Student: An exposed leucine sits on a strand of this site, between a glutamate and an arginine. What does a nanobody need in order to cover it? The target is urease subunit beta from the Pseudomonas syringae group.

Target sequence: MVTVHQPIRPGKLPLTVMPTPGEILSPDSDIQLNSGRPTATLRAINTGDRPVQIGSHYHFFEVNKALDFPRETAFGMHLDIPAGTAVRFEPGELREVQLVQFGGTGDIHGFSGLTNGNLHDPACKQTALERARAQHFKGA

Starting nanobody: QLQLVESGGGLVQAGGSLRLSCTASGSVALMGWFRQGPGKEREFVAVITWSSGTPYYVDSVKGRFTISRDNAKNTLYLQMNSLKSEDTAVYYCAARDRQYYGYRYWGKGTRVTVSS

Folding the sequences together gives this model.
């Protein structure tokens, strides 16, 4: 039985950590800062047989196990897209996405149940990686 | 309009090998193989990025199939080894250009039949 704890509500992060509409930070070299939070760019491919849709504030580390990407890099991060929007991956579709670290306290609970802890805690990250590998999340 | 021409399908015994080819008539960003088995929906098999040559595979074919491309000939390949009866399908070449995220262009397909 997984005890799911959702201290991070779906709407909380869009209000505190996402740039407002019209707030553009110019990209530079390999790092794009968005409100000072770390960002990452990665490529993900849907190796499954059904479409996968990922909302703007879903913990990207915990997305559908059929999505293949460097999953450790996505720990503590969500899509850097306007709040309330989503990215869709059709089967076999490869897309490059931008990620940004969750703001606020860094507490991550629920989603696929892999994390349930704080993103700044190295032990939490290690445990989440072990769970992802045990449950066959691709790229873990 | 990008055209894709497949070849290389046929009848092969289980454990055997086949090599599929697909020639594109123009510029591509991503090319890959999909297949549709009897009574099944079309499924992803393998894809390769054109510029970097980075391959991706569905789990059921990893270690048995190798996707590759020849930039000079604008040709995609699928080397299929250790074939199994469940690999029986019509294999489709698919491609996209830089301006599109989905697979916009499709070949007519080439049939692969694996007999025991």
């Amino acid at each position: 039985m997984v005890t799911v704890h959702q201290p991070i509500r779906p709407g909380k992060l869009p209000l505190t950590v996402m740039p407002t509409p019209g707030e553009i930070l110019s990209p530079d070299s390999d790092i794009q800062l968005n409100s000072g939070r770390p960002t990452a760019t990665l490529r993900a491919i849907n190796t499954g047989d059904r479409p996968v849709q990922i909302g703007s504030h879903y913990h990207f580390f915990e997305v559908n196990k059929a999505l293949d990407f460097p999953r450790e890099t996505a720990f503590g991060m969500h899509l850097d897209i306007p709040a309330g929007t989503a990215v869709r991956f059709e089967p076999g579709e490869l897309r490059e996405v931008q990620l940004v670290q969750f703001g606020g306290t860094g507490d991550i609970h629920g989603f696929s149940g892999l994390t349930n802890g704080n993103l700044h805690d190295p032990a939490c990250k290690q445990t989440a990686l072990e769970r992802a590998r045990a449950q066959h999340f691709k790229g873990a | 309009q990008l055209q894709l021409v497949e070849s290389g399908g046929g009848l092969v015994q289980a454990g055997g090998s086949l090599r599929l080819s697909c020639t594109a008539s123009g510029s591509v960003a991503l090319m890959g193989w999909f297949r549709q088995g009897p009574g099944k929906e079309r499924e992803f098999v393998a894809v390769i990025t054109w510029s970097s040559g980075t391959p991706y595979y569905v789990d059921s074919v990893k270690g048995r199939f190798t996707i590759s491309r020849d930039n000079a000939k604008n040709t995609l390949y699928l080397q299929m080894n250790s074939l199994k009866s469940e690999d029986t399908a019509v294999y489709y070449c698919a491609a996209r250009d830089r301006q599109y995220y989905g697979y916009r262009y499709w070949g007519k397909g080439t049939r692969v039949t694996v007999s025991s």

Tutor: The structures and binding effects we discuss are all computed, and none is measured. Numbering is sequential along each chain, with no antibody scheme. Your leucine is target L94. Binder L30 and Y56 rest against it, and binder R96 hydrogen-bonds to its backbone. Elsewhere, binder F44 lies against target T47 and G92, and binder D59 forms a salt bridge with target K138.

Student: What does the substitution V47Q do to the binder?

Tutor: It is predicted to impair binding, so we keep the starting design. V47 only grazes target I45 and G92, and the glutamine variant cannot be placed reliably on the target. A longer, polar side chain may fit poorly beside the isoleucine.

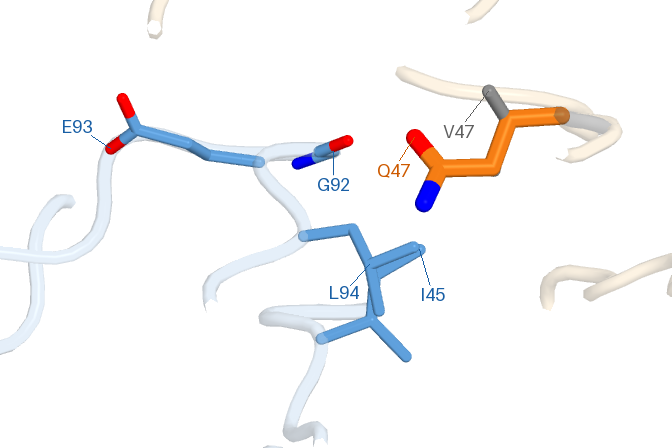
V47Q overlaid on the earlier pose, with the old side chain gray, the new one orange, and target I45, G92, E93 and L94 blue. Each close-up shows one of several predicted models, with close polar atoms joined by dashes; some don't hold up in repeat predictions, and the text doesn't count them.

Student: And Y101R?

Tutor: Predicted binding is weaker, so tyrosine stays. Its ring lies against target R95, while the arginine variant has no dependable pose. Repulsion between the positive charges is a plausible cause.

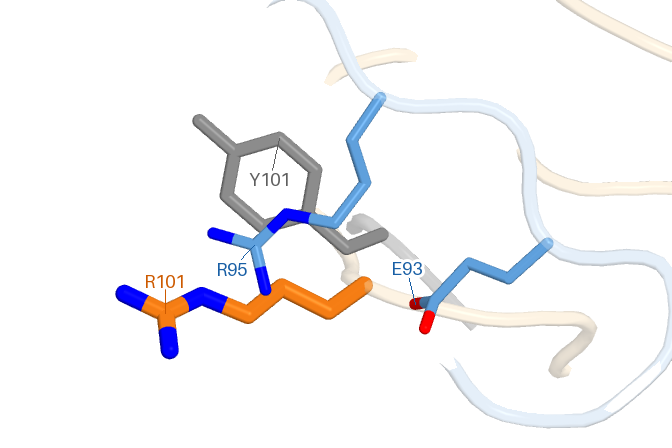
Y101R overlaid on the earlier pose, with target E93 and R95.

Student: What about G102Y, next door?

Tutor: That is computed to be favorable, and it becomes the best design so far. The glycine's backbone hydrogen-bonds to target E93. With tyrosine, the binder shifts and the ring meets target P10. Aromatic rings pair well with proline, which may outweigh the lost bond.

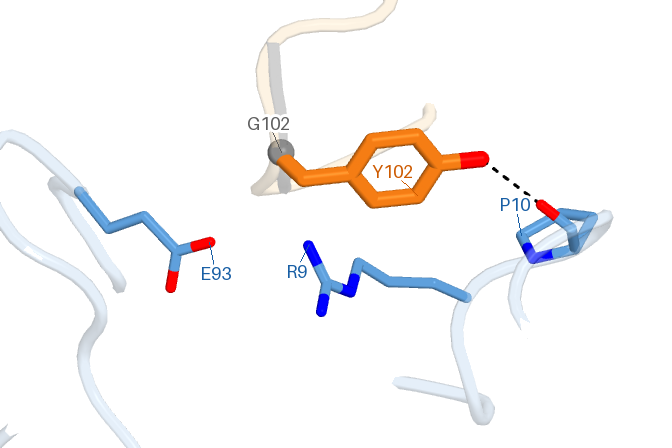
G102Y with target R9, P10 and E93, the old binder overlaid on the new pose.

Student: The next step adds T49D to that design. How does it fare?

Tutor: It is expected to be a much stronger binder, and we carry it forward. Threonine only brushes target R43 and L94, whereas aspartate forms a salt bridge with R43. The pose also moves, bringing binder Y56 against target T47 and binder Y103 against target E93. The charge pair probably drives the gain, though these contacts may share in it.

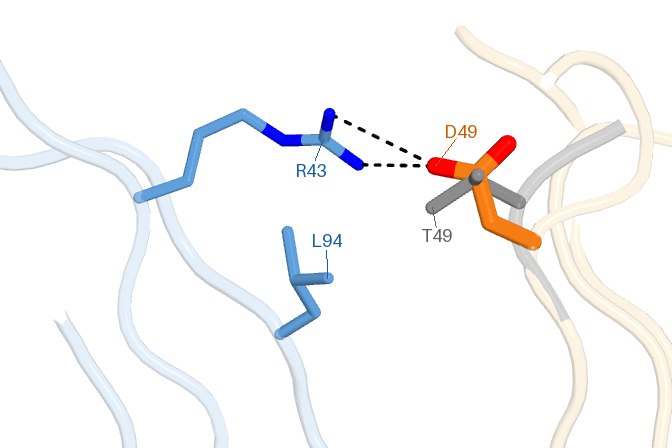
T49D with target R43 and L94.

Student: What happens with Y56V?

Tutor: Predicted binding is far weaker, so Y56 remains. Its ring now spans target I45 and T47, and valine is probably too short to do that. The variant's placement is too uncertain to say what it touches.

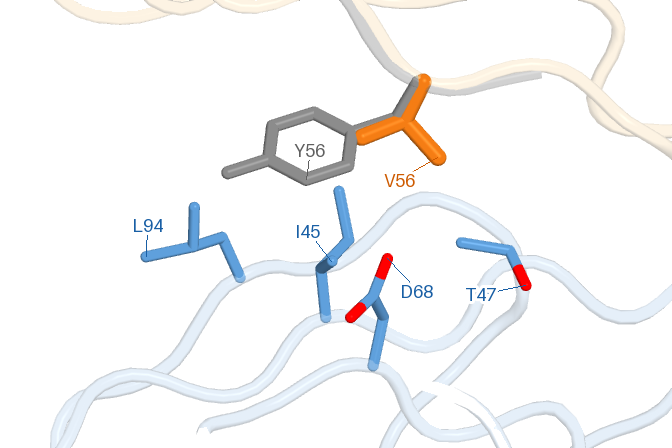
Y56V overlaid on the earlier pose, with target I45, T47, D68 and L94.

Student: What does Y101R do now that Y102 and D49 are present?

Tutor: It is computed to be strongly unfavorable and is dropped. The tyrosine lies along target E93 and R95. Arginine makes a salt bridge with E93, but it also presses against the like-charged R95. The binder loses its Y56 contact with target T47, its Y103 contact with E93, and its R96 hydrogen bond to target L94. A salt bridge has to be judged together with its neighbours.

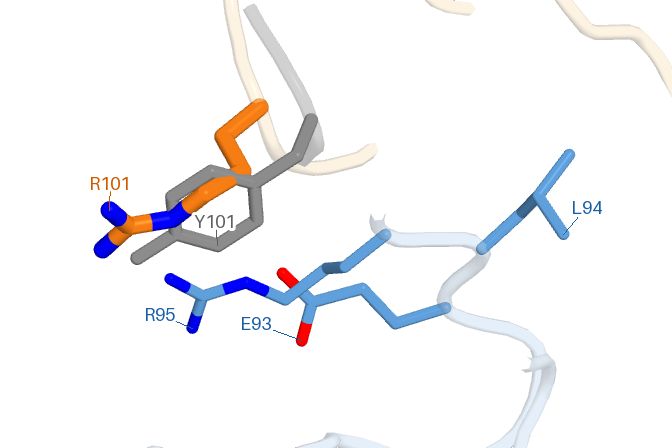
Y101R with target E93, L94 and R95.

Student: How about L30F?

Tutor: This is predicted to impair binding severely, so we keep leucine. L30 nestles against target L94, and no trustworthy pose emerges with phenylalanine. Both side chains are hydrophobic, so the ring's bulk or shape is the likely trouble.

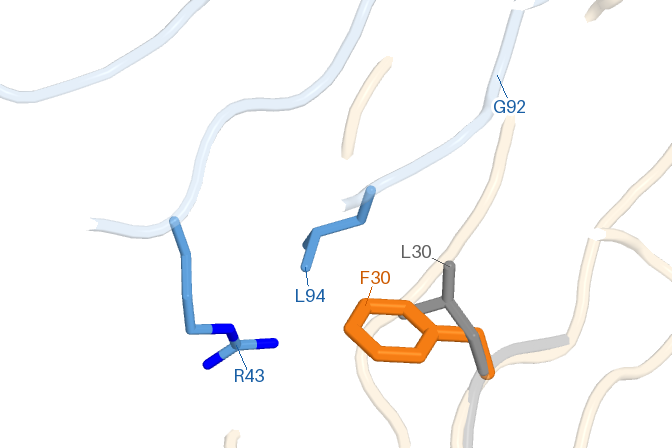
L30F overlaid on the earlier pose, with target R43, G92 and L94.

Student: And V47N?

Tutor: The variant is expected to be a much weaker binder than the best design so far. Valine's light touch on target I45 and G92 gives way to an uncertain pose. Asparagine is near valine in size, so this step and V47Q together suggest that a polar amide is unwelcome here.

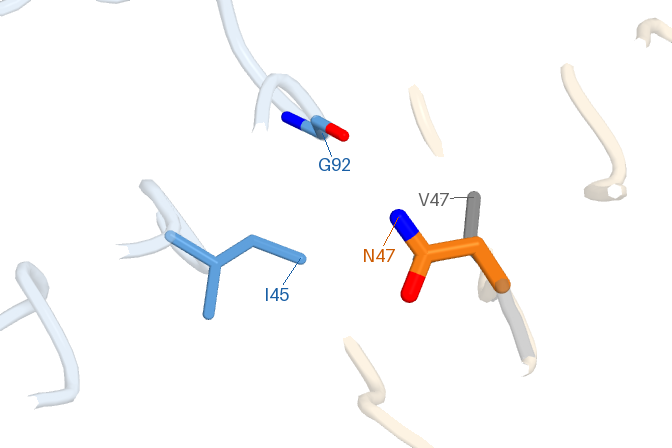
V47N overlaid on the earlier pose, with target I45 and G92.

Student: What comes of Y103R?

Tutor: Predicted binding is much weaker, and tyrosine stays. Y103 hydrogen-bonds to the backbone of target G92 and lies against G92 and E93. The arginine variant has no reliable placement. Glycine leaves the backbone exposed, which may suit a flat ring better than a flexible, charged chain.

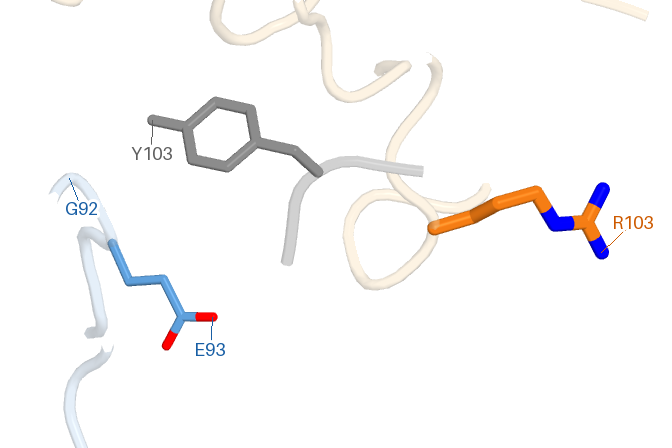
Y103R overlaid on the earlier pose, with target G92 and E93.

Student: What about Y56N?

Tutor: It is computed to be highly unfavorable and is set aside. Tyrosine covers target I45 and T47, but with asparagine the pose is unresolved. Like valine, it presumably lacks the ring's reach and surface.

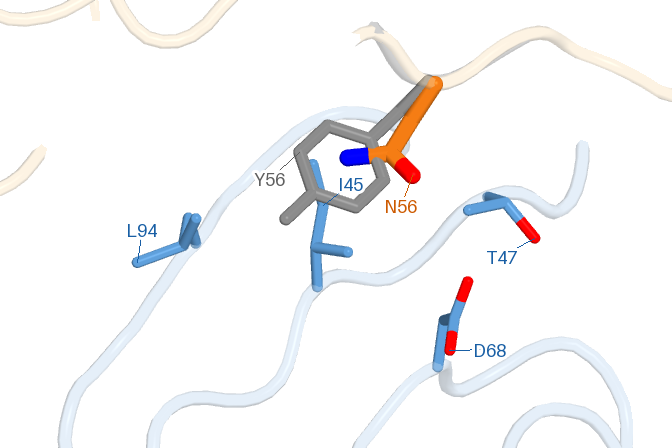
Y56N overlaid on the earlier pose, with target I45, T47, D68 and L94.

Student: How does A29Y turn out?

Tutor: It is predicted to improve binding, so it joins G102Y and T49D in the best design so far. Alanine has no consistent contact with the target, while tyrosine reaches target R43 and hydrogen-bonds to it. That probably reinforces the patch held by binder D49.

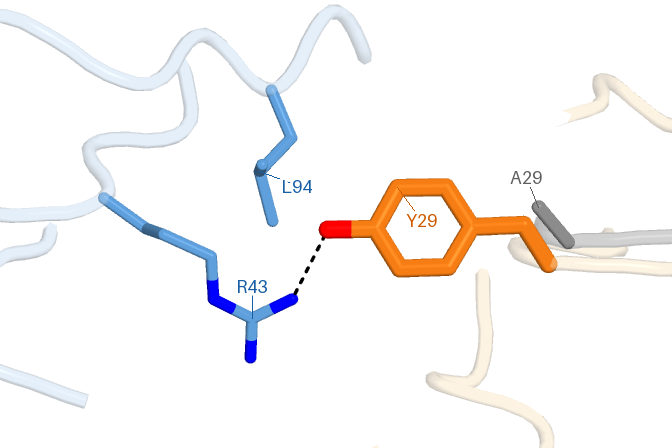
A29Y with target R43 and L94.

Student: And Y103Q on that design?

Tutor: This is expected to be a far weaker binder, so Y103 is retained. The tyrosine still covers target G92 and bonds to its backbone, whereas the glutamine variant cannot be positioned with confidence. Glutamine and arginine can both donate hydrogen bonds, so the ring's shape seems to matter too.

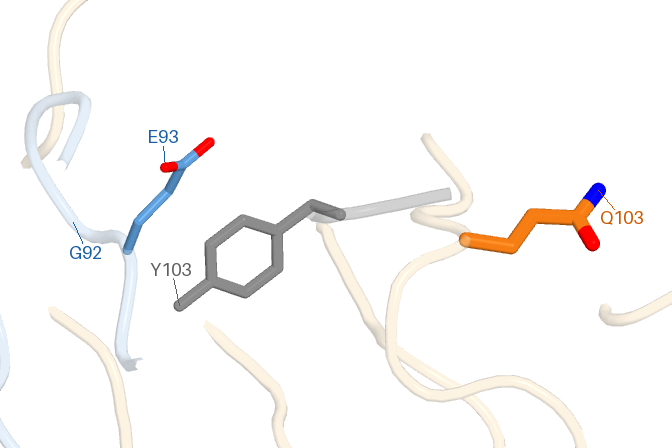
Y103Q overlaid on the earlier pose, with target G92 and E93.

Student: What does Y101P do?

Tutor: It is predicted to impair binding greatly and is not kept. Where tyrosine lies along target E93 and R95, proline only skims E93, and binder Y56 loses touch with target T47. Proline may also distort the loop. Since it adds no charge, losing the broad ring may be a cost it shares with arginine.

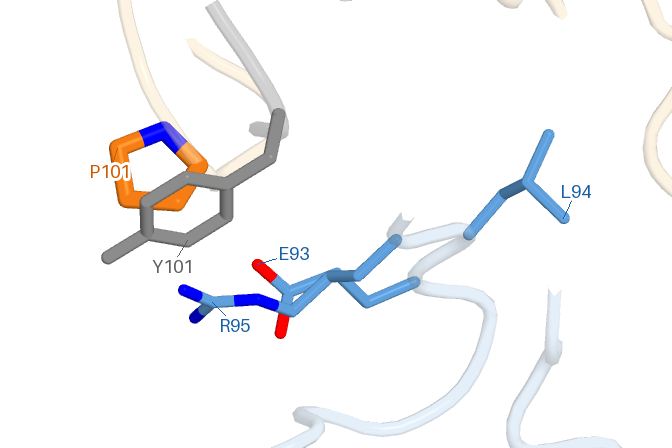
Y101P with target E93, L94 and R95.

Student: And the substitution Y29T?

Tutor: Predicted binding is weaker, so Y29 stays. The hydrogen bond to target R43 disappears, the binder shifts, and threonine finds no lasting partner. It has a hydroxyl, but like alanine it appears too short to reach.

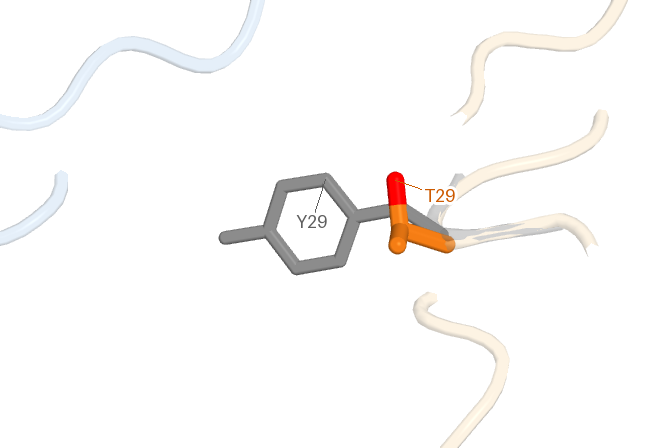
Y29T, the old binder overlaid on the new pose, with no target residue near enough to draw.

Student: What about L30Q?

Tutor: That is computed to be very unfavorable, and leucine remains. Glutamine still touches target L94 and adds a hydrogen bond to its backbone, but the pose changes. Binder V47 gains contact with target I45, and binder D49 and Y56 with L94. Meanwhile binder Y29 loses its bond to target R43, and binder Y56 and Y101 leave target T47 and E93, respectively. The new contacts apparently do not repay those losses, though contacts alone do not explain so large a drop.

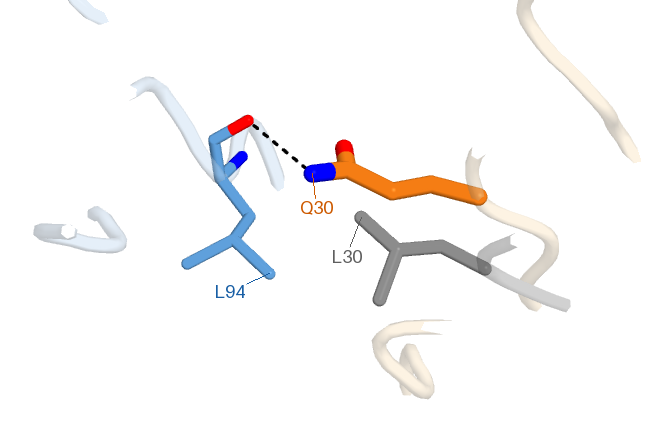
L30Q with target L94.

Student: Which design ranks best overall?

Tutor: A29Y/T49D/G102Y, which is expected to be a much stronger binder than the start and has a confidently predicted interface.

Its sequence: QLQLVESGGGLVQAGGSLRLSCTASGSVYLMGWFRQGPGKEREFVAVIDWSSGTPYYVDSVKGRFTISRDNAKNTLYLQMNSLKSEDTAVYYCAARDRQYYYYRYWGKGTRVTVSS

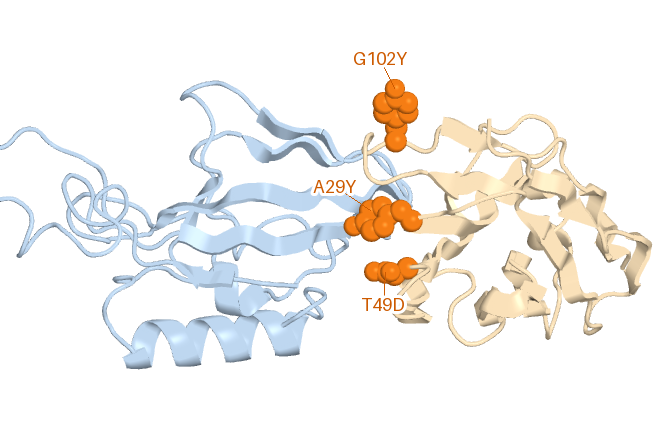
The whole final complex, with the target pale blue, the binder pale orange and the side chains of A29Y/T49D/G102Y as orange spheres.

Student: So what does this target want from a binder?

Tutor: The predictions favor meeting target R43 with an acidic side chain at binder position 49 and a long hydrogen-bonding one at 29. They favor leucine at 30 against target L94, and a small nonpolar valine at 47. Tyrosines supply broad surfaces: binder Y56 on target I45 and T47, Y101 along target E93 and R95, and Y103 over target G92. Binder Y102 is favored too, although its contact with target P10 does not persist in the final model.

Binder F44 covers target T47, P91 and G92, binder D59 pairs with target K138, and binder R96 bonds to the backbone of target L94, but no step tests them.

The predictions argue against polar amides at binder position 47, phenylalanine or glutamine at 30, short side chains at 29 or 56, arginine or proline at 101, and arginine or glutamine at 103. They favor a new polar contact when the rest of the interface largely holds together around it.